# Swapping side chains in a minibinder against a BrnT family toxin

The target is a bacterial BrnT family toxin.

Target sequence: MTFEEATTIFADELSLTYPDPNSPDEARYLIFGQSSANRFLVVVHTERDDKMRIISARRLTSKERRDYEQLR

Starting binder: HIELLKKSAKIDELSEKLIDIVERFESGKISGKEALHELFQIFGKAAKTRIELERIAEKSESEETKEIARYLIGRALYLESRIQKAGREVRAAQ

Backbone model:
Amino acid sequence: MTFEEATTIFADELSLTYPDPNSPDEARYLIFGQSSANRFLVVVHTERDDKMRIISARRLTSKERRDYEQLR
Amino acid sequence: HIELLKKSAKIDELSEKLIDIVERFESGKISGKEALHELFQIFGKAAKTRIELERIAEKSESEETKEIARYLIGRALYLESRIQKAGREVRAAQ
């Protein structure tokens, strides 16, 4: 999956954005949602030099997807 | 409080950027890919601003500060929603 696809996740009206609890020295944010390719992803991003940068993106596991779907 | 004023100004700034991105896309000055990238940028900043405001509302001992923060959280959430809608419209136009 490309970072281009990963950036589309914000447009999912049911997406959820959280602060990343595992980055105490830098503000990182998690977006959980569905991409333009209908994949359920978690995207990690941060702000550096006044730009939001994607650090990583991956598909949710089946368990993570079920948990996410119950929260949205 | 000066921090809350800065957050309010950031929300206004991001709202202006949203309008500019949409206008440049609709006039053909930027591609759908470029528009989606720019929308992602302002979405992330709006979400960051909202999360910072949520922390202020949670931690402040001042009820006035909590009320102002909650109002600005509402504005930031509305902005996030508008950015998301713009993203879906750009995707649909491709």

All structures and effects described here come from structure prediction, and no binding was measured.

## Ile2Lys/Arg91Leu

Binder Ile2, in helix 1, has no lasting target contact, while Arg91, in helix 3, rests against target Ser36. The predicted effect is positive, and this mutant becomes the incumbent, the design on which further swaps are made. Leu91 touches target Thr8 as well as Ser36, and Lys2 stays off the interface. Added nonpolar packing may help, though neither swap is tested alone.

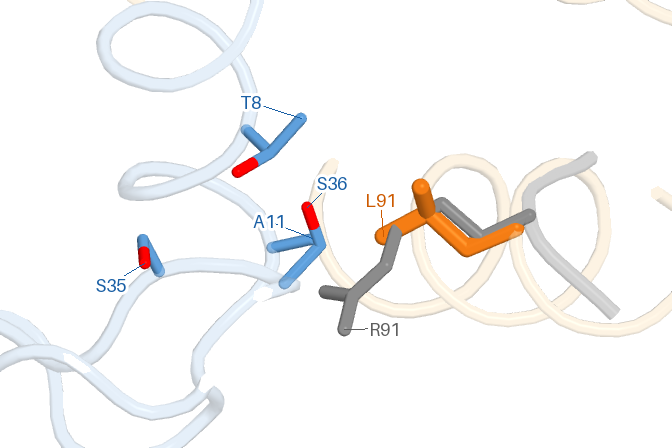
Arg91Leu, with the old side chain gray, the new one orange, and target Thr8, Ala11, Ser35 and Ser36 blue. Here and below, any dashes link polar atoms that lie close in one sampled model; a bond that most other predictions lack is treated as absent in the text.

## Lys45Gln/Leu91Glu

Binder Lys45, in helix 2, touches target Met52 and holds Asp50 by a salt bridge and a hydrogen bond to its backbone. Leu91 meets target Thr8 and Ser36. The result is a large predicted loss, with no reliable placement of the binder. Removing a charge pair while putting a carboxylate at a packing site could explain it.

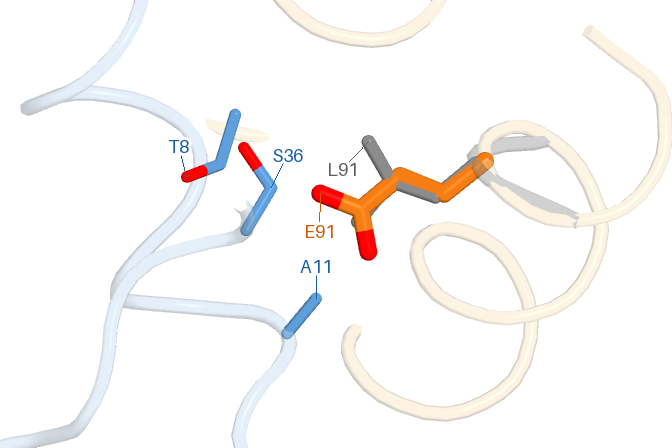
Leu91Glu, overlaid on the incumbent's pose, near target Thr8, Ala11 and Ser36.

## Phe40Arg/Gly44Tyr

In binder helix 2, Phe40 nestles among target Thr7, Phe10, His45, Met52 and Ile54, while Gly44 grazes target His45 and Met52. Predicted binding is reduced. Arg40 keeps only target Thr7 and Phe10, Tyr44 meets target Met52, and binder Lys33, Lys45 and Leu91 lose some packing. Arginine probably suits this largely nonpolar patch poorly, and tyrosine may crowd it.

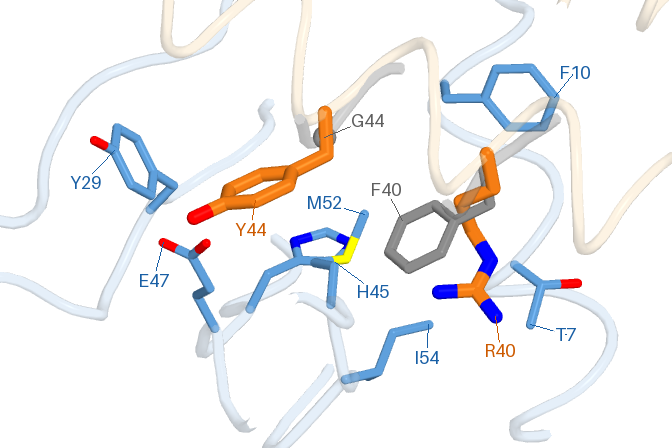
Phe40Arg/Gly44Tyr with target Thr7, Phe10, His45, Met52 and Ile54.

## Arg50Lys/Ile51Leu

Further along helix 2, Arg50 brushes target Thr17, and Ile51 lies against target Tyr18, Pro19 and Tyr29. Predicted binding is essentially unchanged, so the incumbent stays. Lys50 makes no lasting contact, Leu51 keeps target Pro19 and Tyr29, and binder Lys45 now reaches target Glu47. Both swaps preserve side-chain character, which may be why they are tolerated.

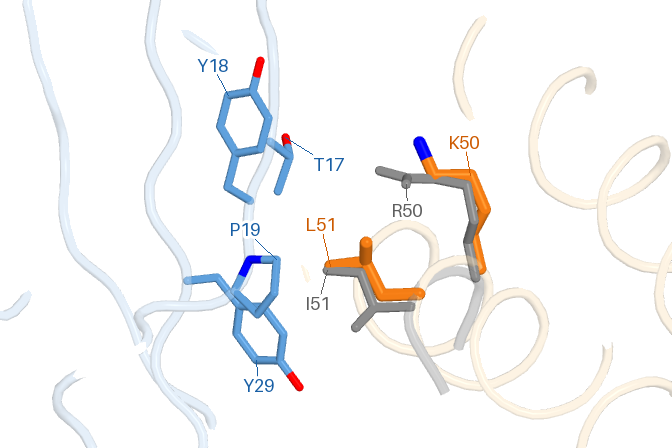
Arg50Lys/Ile51Leu beside target Thr17, Tyr18, Pro19 and Tyr29.

## Gln41Tyr/Gly44Trp

Binder Gln41, in helix 2, touches target Lys51 and Met52 and hydrogen-bonds to the Met52 backbone. Gly44 skims target His45 and Met52. The predicted effect is strongly negative, and no dependable complex emerges. These bulky rings may simply not fit where the helix runs close to the target.

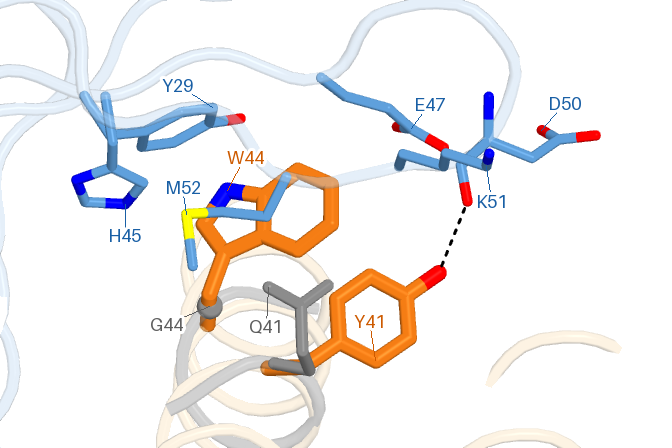
Gln41Tyr/Gly44Trp with target His45, Asp50, Lys51 and Met52.

## Phe43Val

Binder Phe43, in helix 2, leans on target Phe10. The swap is about neutral in the prediction and is not kept. Val43 still reaches target Phe10, suggesting that a smaller nonpolar group is enough here.

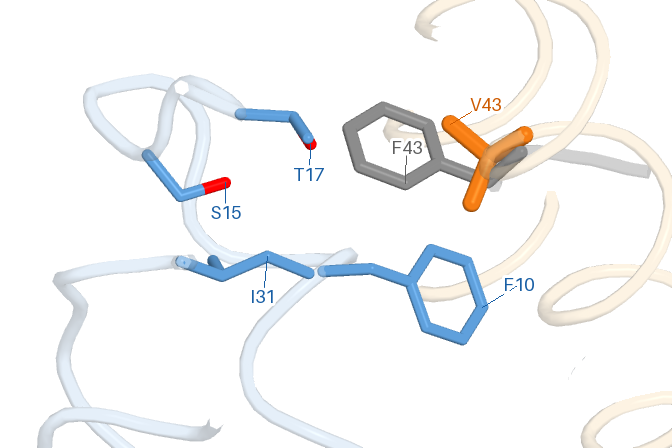
Phe43Val near target Phe10, Ser15, Thr17 and Ile31.

## Gln41Asn/Gly44Leu

Binder Gln41 bonds to the backbone of target Met52, and Gly44 lies just within reach of target His45 and Met52. This mutant gives a predicted loss. Leu44 contacts target Ile31, His45 and Met52, but Asn41 lacks the hydrogen bond, and binder Phe40 and Lys45 lose touch with target Met52. The shorter amide probably falls short, while leucine may gain its contacts at its neighbours' expense.

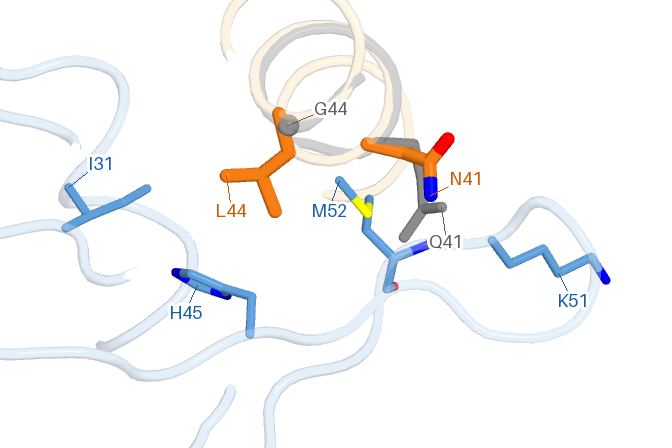
Gln41Asn/Gly44Leu with target Ile31, His45, Lys51 and Met52.

## Ser15Ala/Gly44Ser

Binder Ser15, in helix 1, is off the interface, and Gly44 has only glancing contact with target His45 and Met52. Predicted binding is improved, and both swaps join the incumbent. Ser44 fits against both target residues and hydrogen-bonds to His45. Binder Lys48 gains packing with target Epsilon-free Glu47, while Gln41 releases target Lys51. A small polar group seems to suit the gap, although Ala15, still without contacts, could contribute by stabilizing its helix.

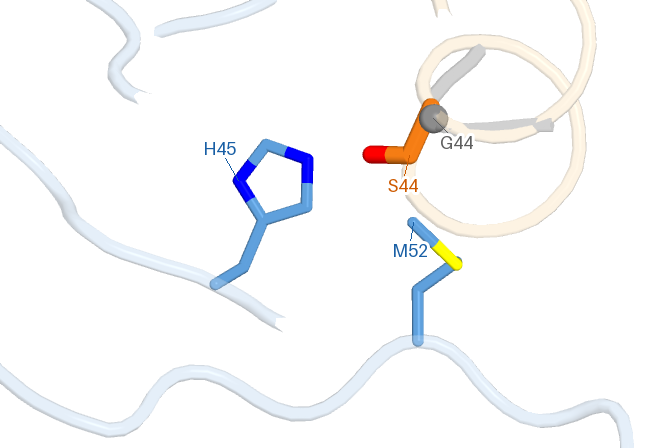
Gly44Ser beside target His45 and Met52.

## Leu36Ala/Gln41Ile

In helix 2, binder Leu36 touches target Phe10, and Gln41 bonds to the backbone of target Met52. Predicted binding is sharply reduced, leaving the binder's position uncertain. Alanine offers less nonpolar surface, and isoleucine's side chain cannot hydrogen-bond, so either swap could be responsible.

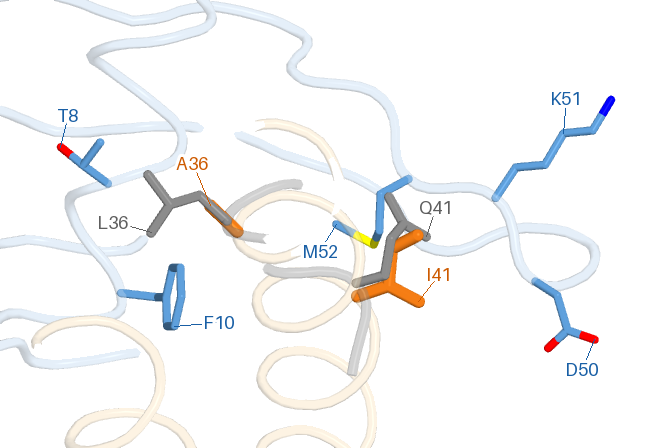
Leu36Ala/Gln41Ile with target Thr8, Phe10, Lys51 and Met52.

## Glu80Met

Binder Glu80, in helix 3, has no persistent partner on the target. The swap brings a predicted gain and is carried forward. Met80 has no partner either, but binder Arg50 now hydrogen-bonds to the backbone of target Thr17. The effect appears indirect, and the contacts do not show how it arises.

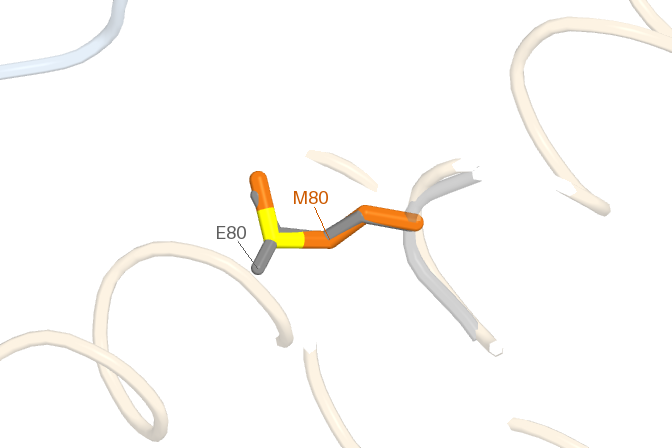
Glu80Met, with no target residue near enough to draw.

## Ala47Phe/Arg50Lys

Binder Ala47, in helix 2, sits against target Thr17, whose backbone bonds to Arg50. The predicted effect is negative. Phe47 spreads over target Thr17, Tyr18, Pro19 and Tyr29, but Lys50 loses the hydrogen bond and binder Ile51 loses target Tyr29. Since Lys50 was tolerated earlier, crowding by the ring is plausible, though that earlier incumbent had no Arg50 bond to lose.

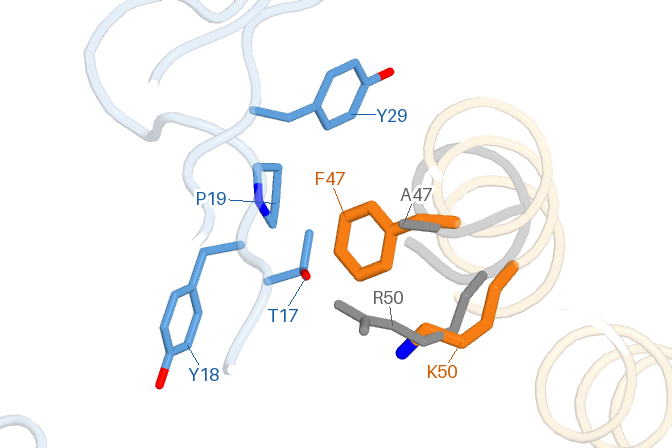
Ala47Phe/Arg50Lys with target Thr17, Tyr18, Pro19 and Tyr29.

## Leu39Ile/Arg88Ile

Binder Leu39, in helix 2, contacts target Phe10. Arg88, in helix 3, touches target Ala11, bonds to its backbone and forms a salt bridge with target Glu13. A large predicted loss follows, with no trustworthy arrangement of the chains. Isoleucine cannot replace arginine's polar interactions, and its branching near the backbone may fit poorly at position 39.

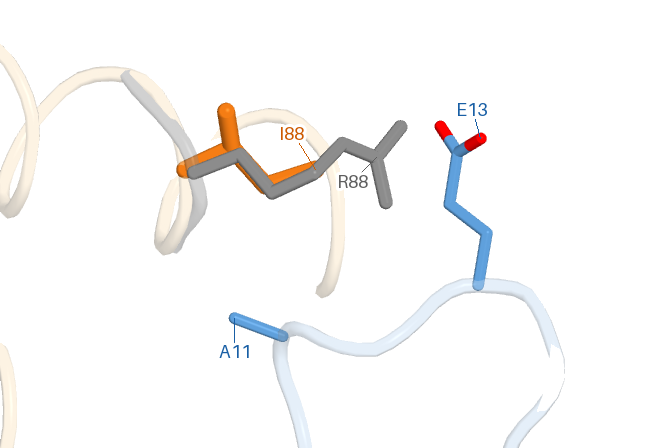
Arg88Ile near target Ala11 and Glu13.

## Phe40Trp/Arg88Ile

Binder Phe40 fills the patch around target Phe10 and Met52, while Arg88 holds target Ala11 and Glu13. Predicted binding is reduced. Trp40 keeps the old contacts and adds target Arg53, and Ile88 touches its target neighbours without polar bonds. Binder Ser44 loses target His45, and Leu91 loses target Thr8. The larger ring may shift the helix, compounding the missing salt bridge.

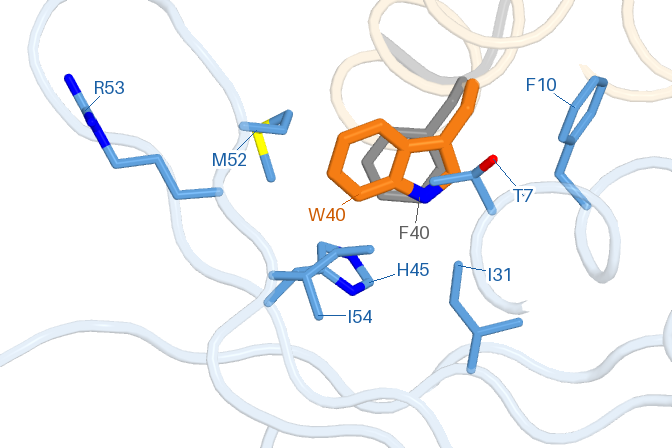
Phe40Trp among target Thr7, Phe10, His45, Met52, Arg53 and Ile54.

## Ile51Val/Arg88Met

Binder Ile51 rests on target Pro19 and Tyr29, and Arg88 bonds to target Ala11 and Glu13. Here the predicted loss is large. Val51 keeps the same partners, whereas Met88 merely touches target Ala11. The vanished salt bridge and hydrogen bond are the likelier cause, though valine's smaller size may also matter.

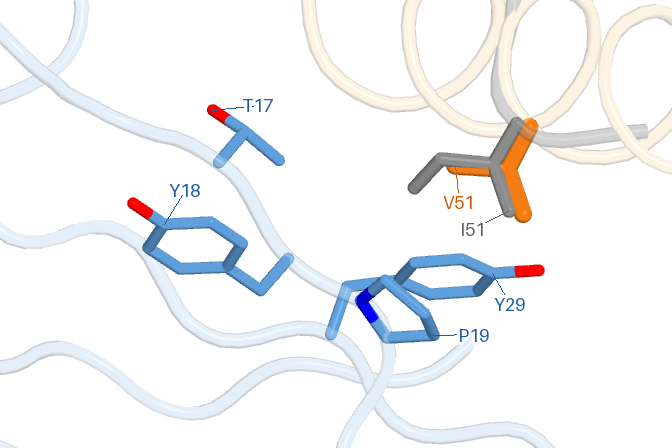
Ile51Val beside target Thr17, Tyr18, Pro19 and Tyr29.

## Phe40Met/Ile83Met

Binder Phe40 shares target Phe10 with Ile83 of helix 3, and also reaches target Thr7, His45, Met52 and Ile54. The predicted effect is strongly negative. Met40 loses target His45 and Met52, Met83 hardly reaches target Phe10, and binder Ser44 loses packing against target His45. Flexible methionines probably fill these spaces less well.

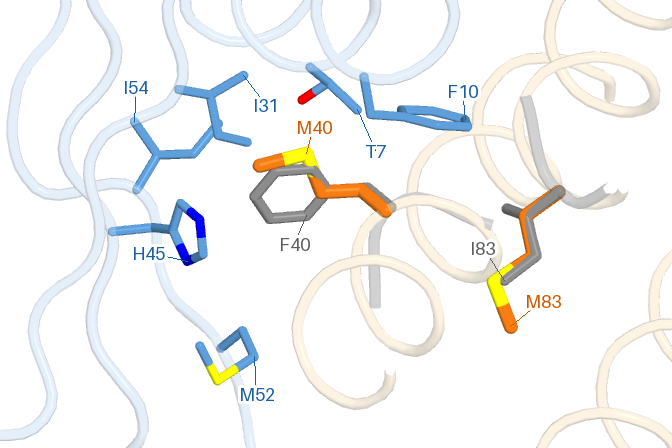
Phe40Met/Ile83Met with target Thr7, Phe10, His45, Met52 and Ile54.

## Phe40Leu

This mutant changes only binder Phe40, which spans the patch from target Thr7 to Met52. Predicted binding is greatly reduced. Leu40 retains target Thr7, Phe10 and Ile54 but misses His45 and Met52, and a new contact between binder Phe43 and target Ile31 does not compensate. Being nonpolar is apparently insufficient without the reach and flat shape of the phenyl ring.

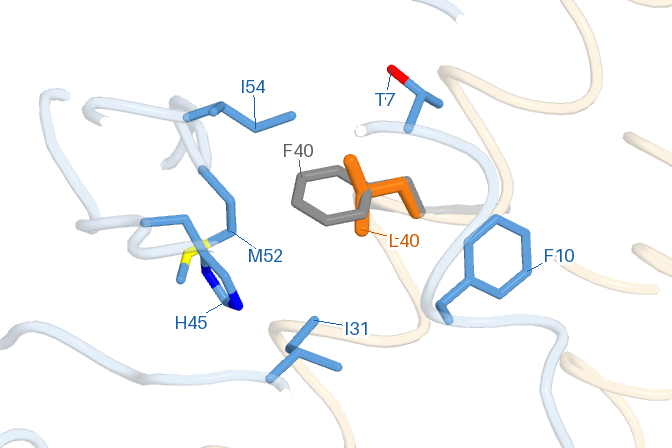
Phe40Leu among target Thr7, Phe10, His45, Met52 and Ile54.

## Ile51Phe

Binder Ile51 lies against target Pro19 and Tyr29. The swap produces a predicted loss. Phe51 adds target Thr17 and Tyr18, but binder Ala47 and Arg50 both lose their hold on Thr17. As at position 47, a ring seems to displace useful neighbouring interactions.

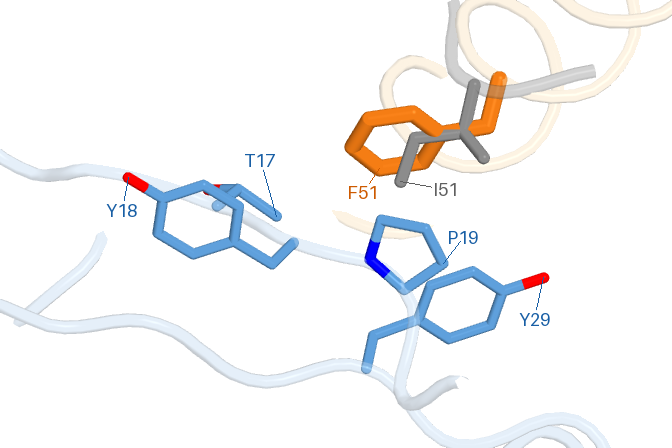
Ile51Phe with target Thr17, Tyr18, Pro19 and Tyr29.

## Leu5Arg/Leu77Lys

Neither binder Leu5, in helix 1, nor Leu77, in helix 3, consistently touches the target. The predicted effect is positive, and the mutant becomes the incumbent. Arg5 and Lys77 also stay off the interface, so contacts do not explain the gain. Charged side chains may suit these sites better if they face solvent.

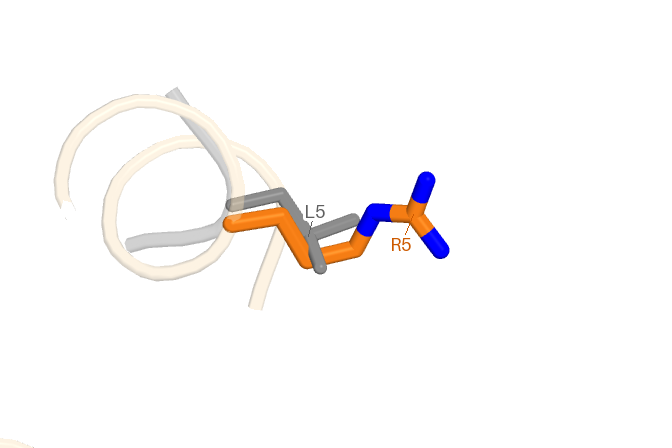
Leu5Arg, with no target residue near enough to draw.

## The final design and what the target wants

The best design carries Ile2Lys/Leu5Arg/Ser15Ala/Gly44Ser/Leu77Lys/Glu80Met/Arg91Leu. It shows a large predicted gain over the start, with a confidently modelled interface.

Final binder: HKELRKKSAKIDELAEKLIDIVERFESGKISGKEALHELFQIFSKAAKTRIELERIAEKSESEETKEIARYLIGRAKYLMSRIQKAGREVLAAQ

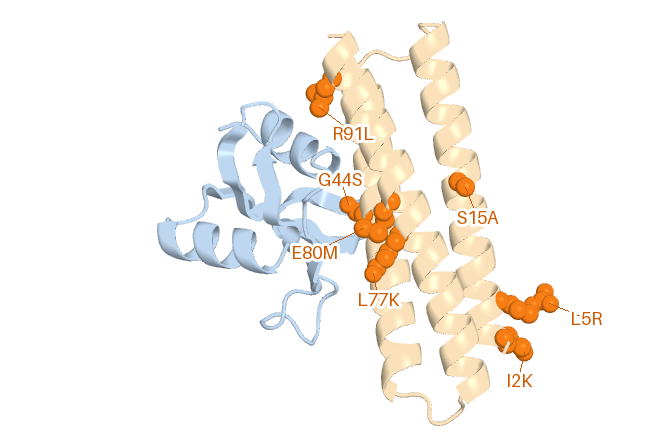
The final complex, with the target pale blue, the binder pale orange and side chains that differ from the start as orange spheres.

The predictions favor a nonpolar centre on binder helix 2, with phenylalanine at position 40 spanning target Thr7, Phe10, His45, Met52 and Ile54. Binder Leu36, Leu39, Phe43 and Ile83 gather around target Phe10, and position 43 also accepts valine. Small residues are favored at binder positions 44 and 47, with Ser44 bonding to target His45. Aliphatic side chains suit position 51, against target Pro19 and Tyr29, and position 91, against target Thr8 and Ser36.

Around this centre, the predictions favor keeping the polar links from binder Gln41 to the target Met52 backbone, Lys45 to target Asp50, and Arg88 to target Ala11 and Glu13, although the evidence comes from paired swaps. Binder Arg50 adds a bond to the target Thr17 backbone. Other links persist but are untested: binder Lys33 to target Glu4, Lys48 to target Glu47, and Gln84 to target Ser15 and the Phe10 and Asp12 backbones.

The predictions argue against replacing binder Phe40, removing the polar groups at 41, 45 or 88, or putting bulky side chains at 44, 47 or 51, where extra contacts can cost existing ones. They also favor some changes away from the interface, for reasons the contacts leave open.